# A nanobody on the surface of a bacterial cyclic nucleotide-binding domain

The nanobody covers a stretch of helix near the start of this bacterial cyclic nucleotide-binding domain, part of a second helix and the neighbouring strands. That surface mixes lysines with tyrosines and aliphatic side chains. All structures and outcomes here come from computation, and none from experiment.

Target: MVELADDKYAKYEKYRPLVESIELFDGIEFKNCIKIMAMALQSKIMTGDVIFRKGDAGREMYVVLKGRVQIVDEDVRGDRTLAVLGEGETFGEMAFFERKERSAKAVAMDNCILLALDEDRIQRLLTKSVAVRLLFNLSRMLSRRLRDTNLLLARAKEH

Starting nanobody: QVQLVESGGGLVQAGGSLRLSCTASGRTFSNDDMAWFRQAPGKEREFLATVIEIISANYYMDSVKGRFTISRDKGKNTVYLQMDSLKPEDTAVYYCTADNLLNLDTDYWGQGTQVTVSS

Structure prediction before any mutation:
């Protein structure tokens, strides 16, 4: 049975596979995911373009819809790759939640399509349940990245 | 005047094939996300297949994956649905739609074409 509110969003069912590929949206009701998508900005970024640098003021979170993004720790003695993020993954969350400058550089490794989410736009959609799910999803992503970092450290020791 | 017109429906035996077409007029739809839906009598409208233009991806519902193929000819302003290995449960009115993520308040639907699959 489809109620009026569900009918309003049924026409967007074509976007369900895309929404389901986005880790940040896991467990969030489809109608809320569509609202977030509709309020977000889409950016086309070319290979090699810098999305932001360490110290930049911007606070948007980004979702990778297509392509790969490299997260780099900028240092005077040389840059070090912290992570490579692919389709459905999120970055830029630290500056978003900490309300601080960017802690790393983000560079496109391929031609990318990104979804940009800023705090002001997201706050209009945050019910308690959506906010809790977003925090859980971000925590899970950070846990995975920590595990990946430990594997890279183990490989470096095997050198 | 913007219109989407579906064609290619008809009666076919189980196991057969049909190719549906949806031709747009009034503007170019080359940047739109095109999709096929169907509605059987007494049932809710069901999404089947889409081409999402901005990421250049095709998505299919599991019930039709491997049997149905969406494609488009931008030069003819037309999207197709190739339907193979048809089953009686595929009997429905088939609709095409156009929309995009940058402007979700535009909503174009065709009038539909009937597909009937006999056992």
């Amino acid at each position: 049975m489809v109620e009026l509110a569900d009918d309003k969003y049924a026409k967007y069912e074509k976007y369900r596979p895309l929404v389901e590929s986005i880790e940040l949206f896991d467990g969030i009701e489809f109608k809320n995911c569509i609202k977030i998508m509709a309020m977000a900005l889409q950016s086309k970024i070319m290979t090699g373009d810098v999305i932001f640098r360490k110290g930049d003021a911007g606070r948007e979170m980004y979702v990778v819809l297509k392509g790969r993004v490299q997260i780099v720790d900028e240092d005077v003695r040389g840059d070090r790759t912290l992570a490579v993020l692919g389709e459905g993954e999120t970055f830029g969350e630290m500056a978003f939640f900490e309300r601080k400058e960017r802690s790393a550089k983000a560079v496109a490794m391929d031609n990318c399509i990104l979804l940009a989410l800023d705090e002001d736009r997201i706050q209009r959609l945050l019910t308690k349940s959506v906010a809790v799910r977003l925090l859980f999803n971000l925590s899970r992503m950070l846990s995975r990245r920590l595990r990946d970092t430990n594997l890279l450290l183990a490989r470096a020791k095997e050198h | 005047q913007v219109q989407l017109v579906e064609s290619g429906g008809g009666l076919v035996q189980a196991g057969g094939s049909l190719r549906l077409s949806c031709t747009a007029s009034g503007r170019t739809f080359s940047n739109d996300d095109m999709a096929w839906f169907r509605q059987a009598p007494g049932k809710e409208r069901e999404f089947l297949a889409t081409v999402i233009e901005i990421i250049s991806a095709n998505y299919y519902m599991d019930s039709v994956k491997g049997r149905f193929t969406i494609s488009r000819d931008k030069g003819k302003n037309t999207v197709y649905l190739q339907m193979d290995s048809l089953k009686p449960e595929d009997t429905a009115v088939y609709y095409c739609t156009a929309d995009n993520l940058l402007n979700l308040d535009t909503d174009y639907w065709g009038q539909g074409t009937q597909v009937t699959v006999s056992s």

Numbering runs sequentially along each chain and follows no antibody scheme. Each round makes swaps in the reference, meaning the best nanobody so far, and is compared with it.

## The hydrophobic contacts of CDR2 and CDR3

Round 1 is I55L/L104W. In CDR2, Ile55 rests against target Leu18, Leu65, Lys66 and Ile113, with a backbone hydrogen bond to Lys66. In CDR3, Leu104 touches target Tyr12 and Ala38, with a backbone hydrogen bond to Tyr12. The variant is predicted to bind much more weakly and is dropped. It has no reliable placement on the target, so neither swap can be singled out.

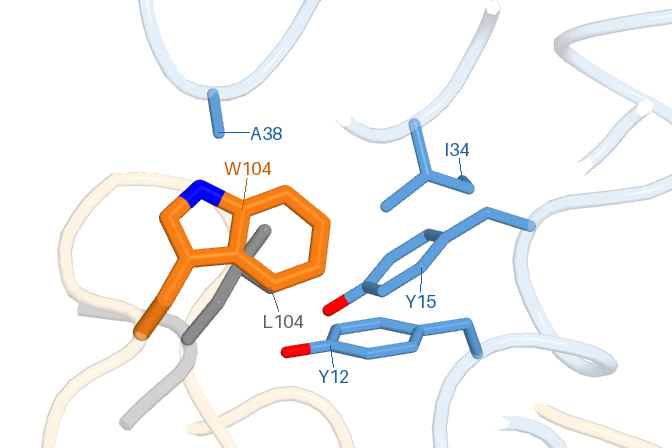
L104W, with the old side chain in gray, the new one in orange, and target Tyr12, Tyr15, Ile34 and Ala38 in blue. The close-ups each come from a single predicted structure, whose polar contacts are dashed; the discussion ignores those that don't recur across predictions.

Round 2 tries I52L/L101I. Ile52 in CDR2 touches target Tyr15, and Leu101 in CDR3 touches target Tyr15 and Met37. This pair is predicted to bind more tightly and becomes the reference. Leu52 adds target Lys14 and Pro17, while Ile101 keeps the same partners and the binder's Ile55 leaves target Lys66 and Ile113. Leucine branches further from the backbone, which may help it spread over the helix, though the gain belongs to the pair.

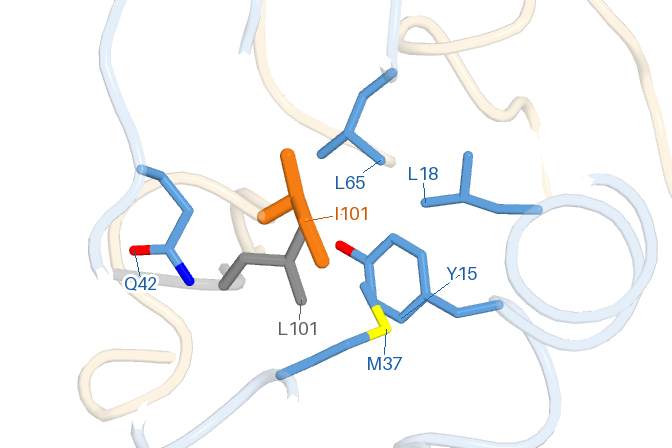
L101I among target Tyr15, Leu18, Met37, Gln42 and Leu65.

Round 3 combines T50D/I55M/I101T/L102M. In CDR2, Thr50 meets target Lys14 and Ile55 meets target Leu18. In CDR3, Ile101 lies on target Tyr15 and Met37, and Leu102 on target Gln42. Predicted binding is far weaker, and the reference stays. No convincing complex emerges. Burying a charge at 50 or making 101 more polar could be costly, but the effects cannot be separated.

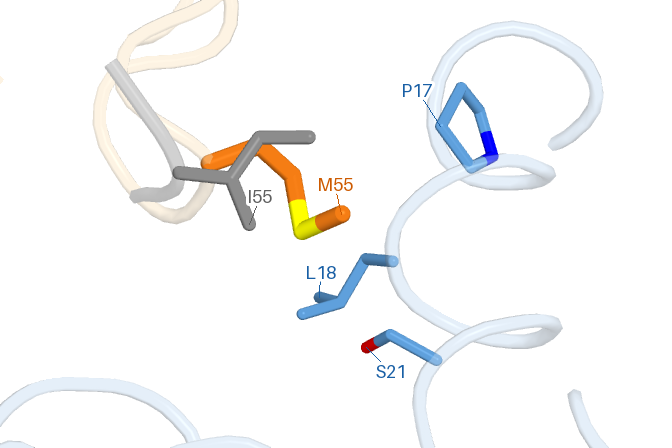
I55M laid onto the earlier design's pose, near target Pro17, Leu18 and Ser21.

Round 4 makes L104W alone, replacing a leucine that now touches target Tyr12 and Tyr15. The variant is predicted to bind more tightly, and the swap is kept. Trp104 holds on to target Tyr12 and reaches Ile34 and Met37, so its broad ring probably covers hydrophobic surface that leucine cannot span. The same swap appears in round 1, which shows how little a failed combination says about one member.

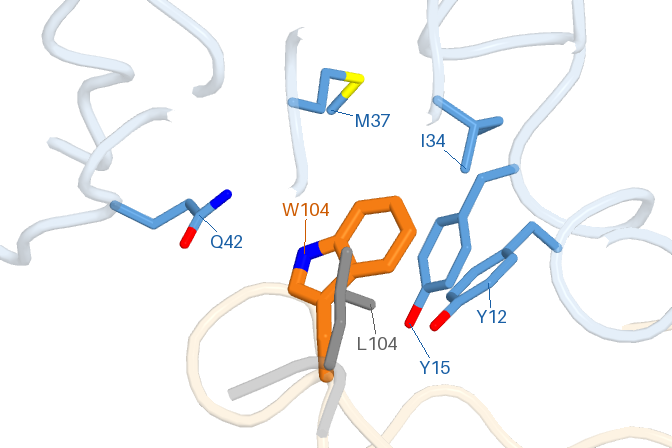
L104W with target Tyr12, Tyr15, Ile34, Met37 and Gln42.

## Around the target's Lys11, Lys14 and Tyr15

Round 5 brings I101V/D105G, both in CDR3. Ile101 currently touches target Met37 and Ile113, while Asp105 has no consistent partner. Tighter binding is predicted, and both swaps carry forward. Val101 sits on target Tyr15 and Ile113, and the Gly105 backbone hydrogen bonds to target Lys11. Elsewhere, the binder's Glu53 gains a backbone hydrogen bond to target Lys66. Glycine's flexibility may let the loop settle closer, helped perhaps by the smaller valine.

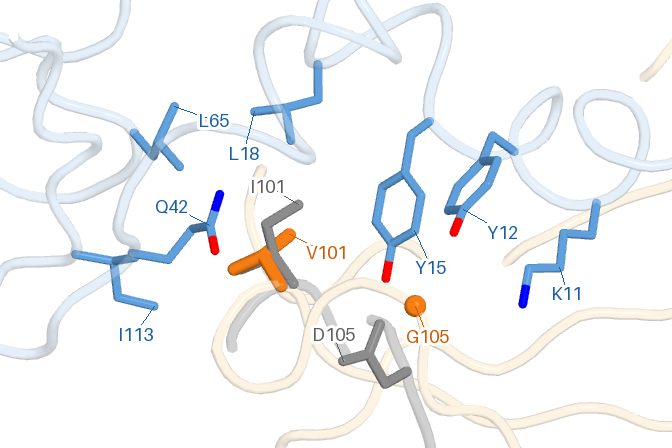
I101V/D105G with target Lys11, Tyr12, Tyr15 and Ile113.

Round 6 is N31D/I55L/T97E/D99S. Asn31 in CDR1 has no lasting contact, and Ile55 rests on target Pro17 and Leu18. In CDR3, Thr97 grazes target Lys14, while Asp99 forms a salt bridge with that lysine and both hydrogen bonds to and leans on target Tyr15. The result is predicted to bind more tightly and takes over as the reference.

Glu97 now supplies the salt bridge, and Ser99 hydrogen bonds to target Lys14 and Tyr15. Leu55 keeps the same partners, and Asp31 only brushes target Lys44. The likely benefit is a better arrangement of charge and hydrogen bonds around target Lys14, although no swap is isolated.

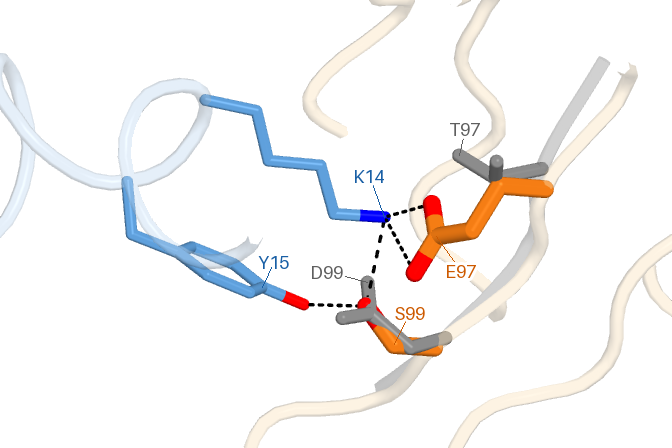
T97E/D99S beside target Lys14 and Tyr15.

Round 7 tests S99M/V101Q. Ser99 has the hydrogen bonds just described, and Val101 now touches target Tyr15 and Gln42. The pair is predicted to bind much more weakly and is discarded. Met99 presses against target Lys11, Tyr12, Lys14 and Tyr15, but the hydrogen bonds are gone, and Gln101 touches only target Ile113. Extra packing apparently does not repay the loss of polar partners and of valine's fit.

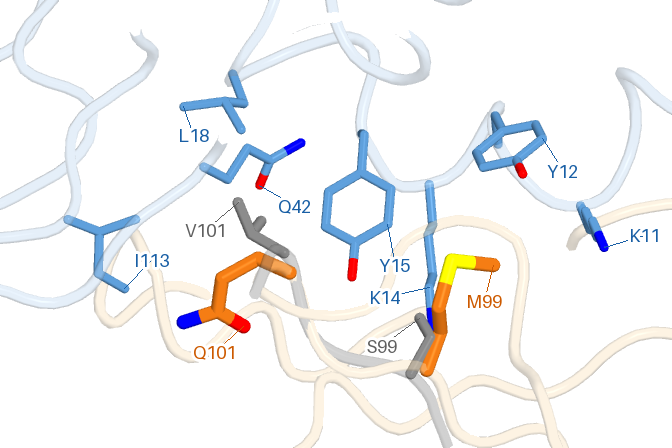
S99M/V101Q with target Lys11, Tyr12, Lys14, Tyr15 and Ile113.

Round 8, E97T/L102P, changes the glutamate paired with target Lys14 and the leucine lying along target Gln42, Ser43 and Lys44. Predicted binding drops sharply, so neither swap stays. Thr97 makes no salt bridge, and Pro102 only skims the strand. The binder's Asp33 and Gly105 also lose their backbone hydrogen bonds to target Lys14 and Lys11. Both the missing charge and a proline-stiffened loop could contribute.

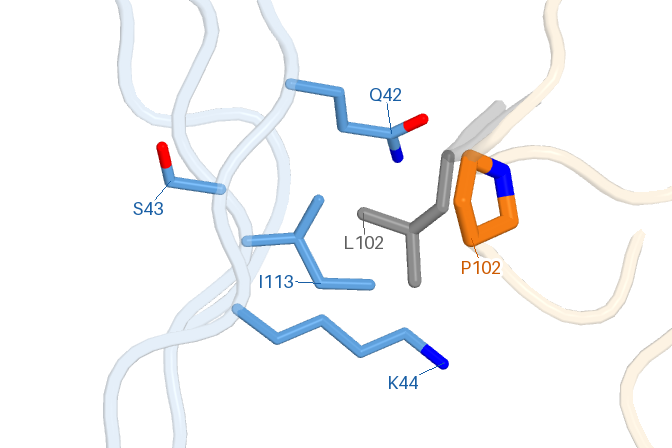
L102P facing target Gln42, Ser43, Lys44 and Ile113.

## The strands and the edge of the helix

Round 9 makes I54D/S99I/N100F/D107W. Ile54 in CDR2 nestles against target Leu18, Lys66 and Ile113. In CDR3, Ser99 hydrogen bonds to target Lys14 and Tyr15, Asn100 grazes that tyrosine, and Asp107 forms a salt bridge with target Lys11. The variant is predicted to bind far more weakly and is set aside. Its placement is uncertain. Plausibly, putting charge on a greasy patch and hydrophobic groups at polar sites mismatches both regions.

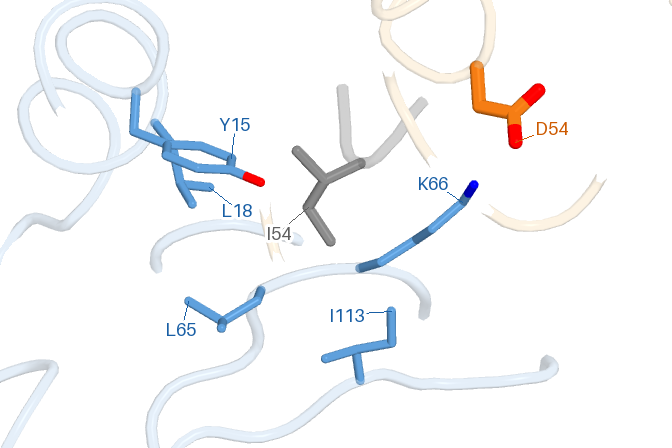
I54D laid onto the earlier design's pose, near target Leu18, Leu65, Lys66 and Ile113.

Round 10 is I54L/S56L in CDR2. Ile54 occupies that same patch, and Ser56 lightly touches target Lys66. Much weaker binding is predicted, leaving the reference in place. There is no dependable complex to inspect. Position 54 may need isoleucine's particular shape, or 56 may tolerate a larger hydrophobic group poorly.

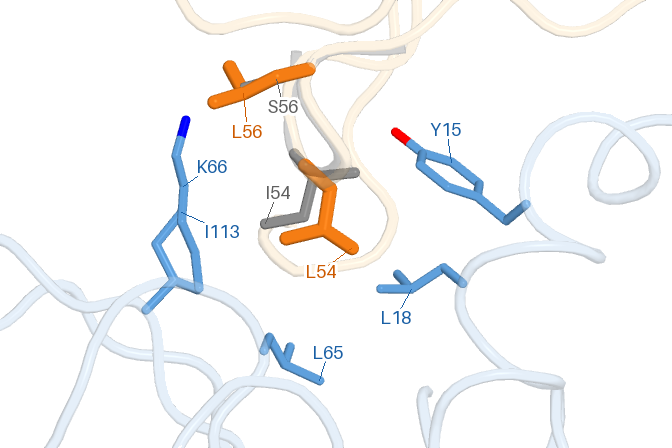
I54L/S56L laid onto the earlier design's pose, near target Leu18, Leu65, Lys66 and Ile113.

Round 11 tries S56N/V101Y, where Ser56 skims target Lys66 and Val101 touches target Tyr15 and Gln42. This variant is predicted to bind more weakly and is not kept. Asn56 finds no regular partner. Tyr101 adds target Leu65, Ile113 and a backbone hydrogen bond to Tyr15, but the binder's Glu53 and Gly105 lose their backbone hydrogen bonds. The ring may gain its contacts by displacing the loops around it.

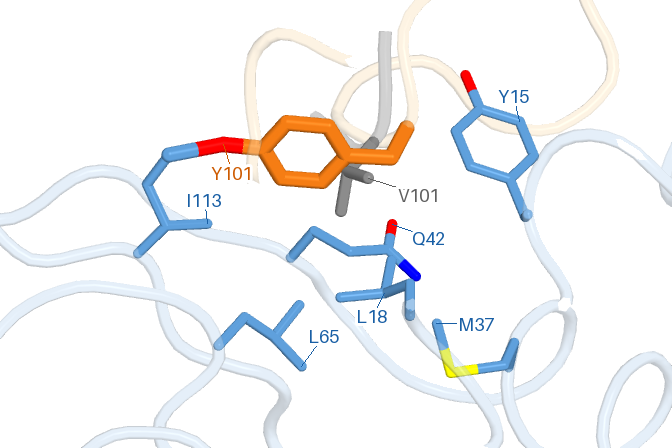
V101Y with target Tyr15, Gln42, Leu65 and Ile113.

Round 12 pairs A35Y/L102S. Ala35 in CDR1 just reaches target Lys14, and Leu102 covers target Gln42, Ser43 and Lys44. The predicted binding is much weaker, and the pair is dropped. With no credible placement, the cause is open: tyrosine could crowd the lysine, while serine would offer the strand far less surface.

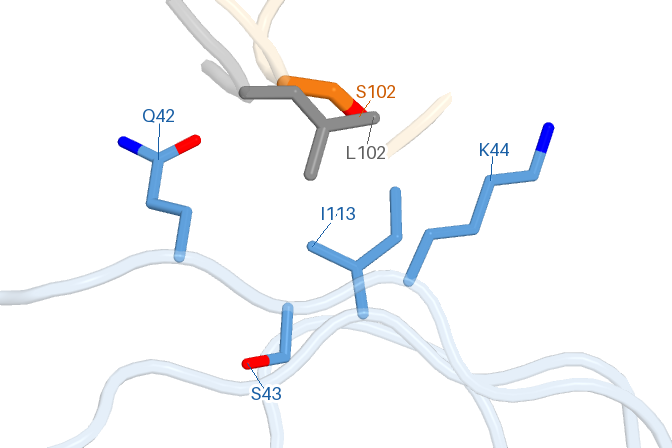
L102S near target Gln42, Ser43, Lys44 and Ile113.

## Both sides of the target's Tyr15

Round 13 is L52F/V101L. Leu52 lies on target Tyr15 and Pro17, and Val101 on target Tyr15 and Gln42. The variant is predicted to bind much more weakly, so the reference holds. Phe52 adds target Lys14, and Leu101 trades target Gln42 for Leu18. These modest contact changes do not explain so large a loss.

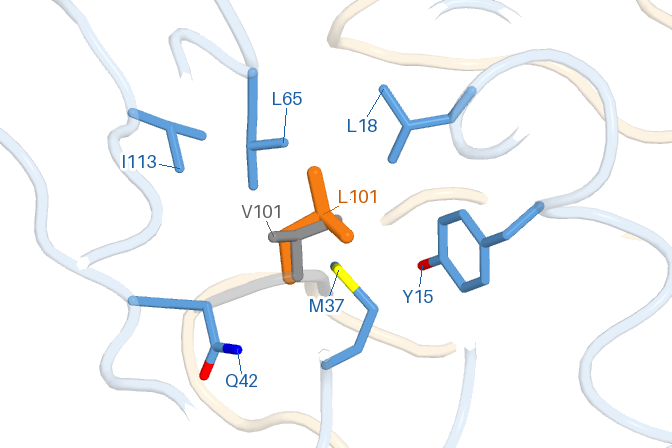
V101L with target Tyr15, Leu18, Met37 and Gln42.

Round 14 tests L52W/Y59H in CDR2. Leu52 touches target Tyr15 and Pro17, while Tyr59 rests on target Lys14 and Pro17. Weaker binding is predicted, and neither is retained. Trp52 picks up target Lys14, but His59 loses it, and the binder's Leu55 comes off target Pro17. A bulky ring at 52 may disturb its neighbours, which would also fit round 13, though neither aromatic is tested alone.

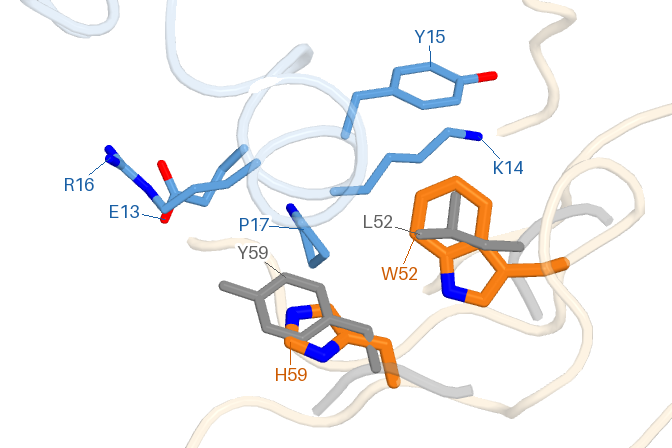
L52W/Y59H along target Glu13, Lys14, Tyr15, Arg16 and Pro17.

Round 15 makes I54Y/V101I. Ile54 contacts target Leu18, Lys66 and Ile113, and Val101 contacts target Tyr15 and Gln42. The pair is predicted to bind more weakly and is left behind. Each new side chain touches only target Ile113, and the binder's Glu53 loses its backbone hydrogen bond to target Lys66. The larger residues seem to seat less well.

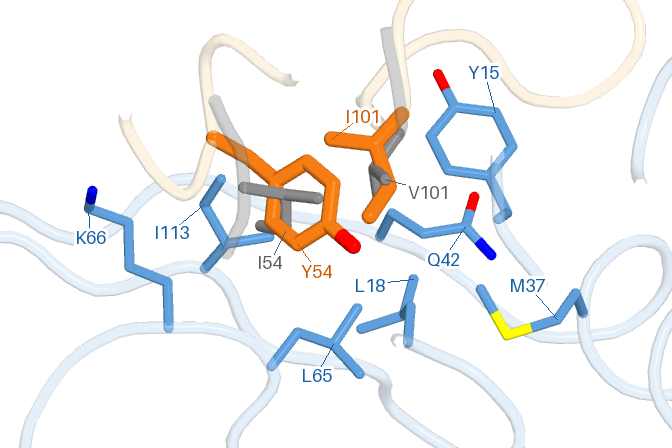
I54Y/V101I with target Tyr15, Leu18, Gln42, Lys66 and Ile113.

Round 16 is N100S alone, at an asparagine in slight contact with target Tyr15. The variant is predicted to bind about as tightly as the reference, which stays. Ser100 makes a backbone hydrogen bond to the tyrosine without evident benefit, suggesting that either small polar residue serves here.

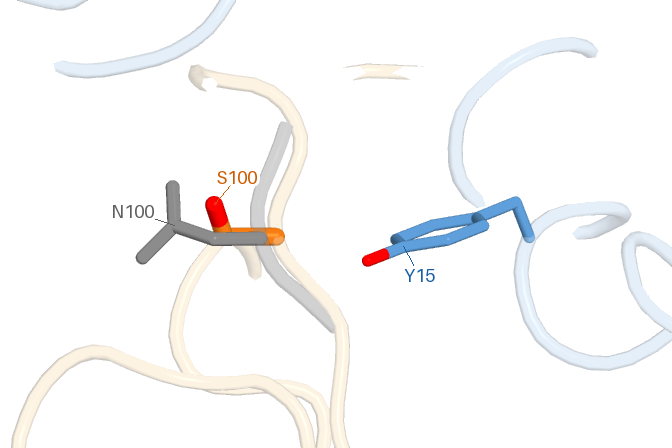
N100S next to target Tyr15.

Round 17 combines D33P/L55F/S99V/D107R. Asp33 in CDR1 has a backbone hydrogen bond to target Lys14, and hydrogen bonds to and rests on target Tyr15. Leu55 touches target Pro17 and Leu18, Ser99 hydrogen bonds to target Lys14 and Tyr15, and Asp107 pairs with target Lys11. Far weaker binding is predicted, and the swaps are dropped. No trustworthy complex results. Losing polar partners while setting arginine against a lysine is a plausible cause.

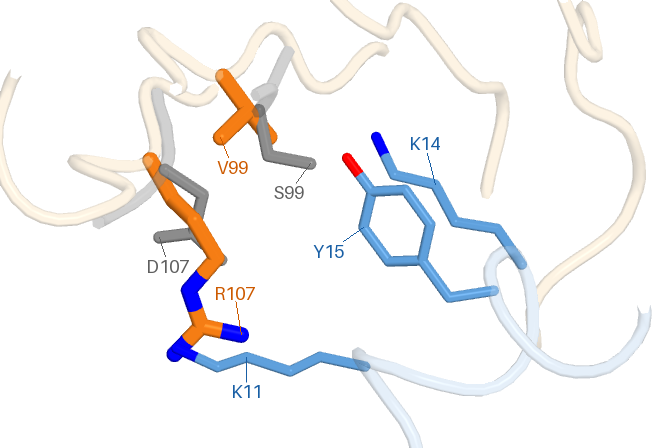
S99V/D107R laid onto the earlier design's pose, near target Lys11, Lys14 and Tyr15.

## What this surface wants

The best design is the reference from round 6, carrying N31D/I52L/I55L/T97E/D99S/L101V/L104W/D105G. It is predicted to bind much more tightly than the starting nanobody, with a confidently modelled interface.

Final nanobody: QVQLVESGGGLVQAGGSLRLSCTASGRTFSDDDMAWFRQAPGKEREFLATVLEILSANYYMDSVKGRFTISRDKGKNTVYLQMDSLKPEDTAVYYCEASNVLNWGTDYWGQGTQVTVSS

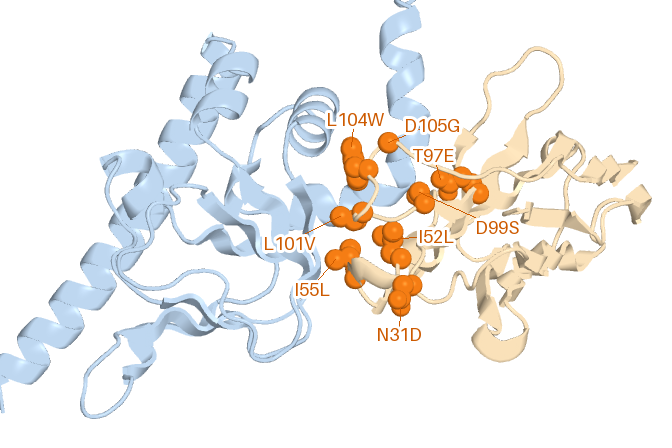
The whole final complex, with the target in pale blue, the binder in pale orange and side chains that differ from the start as orange spheres.

The predictions favor acidic and small polar partners for the target's Lys11, Lys14 and Tyr15. On the binder, Glu97 pairs with target Lys14 and Asp107 with target Lys11, while Asp33, Ser99 and the Gly105 backbone add hydrogen bonds. The binder's Phe37, Phe47, Thr50 and Tyr59 pack against these lysines.

Around that polar centre, the predictions favor aliphatic binder residues: Leu52 and Leu55 by target Pro17, Ile54 between target Leu18 and Ile113, compact Val101 on target Tyr15, and Leu102 along the strand. Added bulk clearly pays at binder position 104, where tryptophan spans target Tyr12, Tyr15, Ile34, Met37 and Ala38. It is the only gain traced to a single swap.

The predictions discourage hydrophobic residues at binder position 99, aromatics at 52, larger side chains at 101, and giving up Ile54, Leu102 or either salt bridge. These cautions all come from combined swaps, so they are provisional for any one position.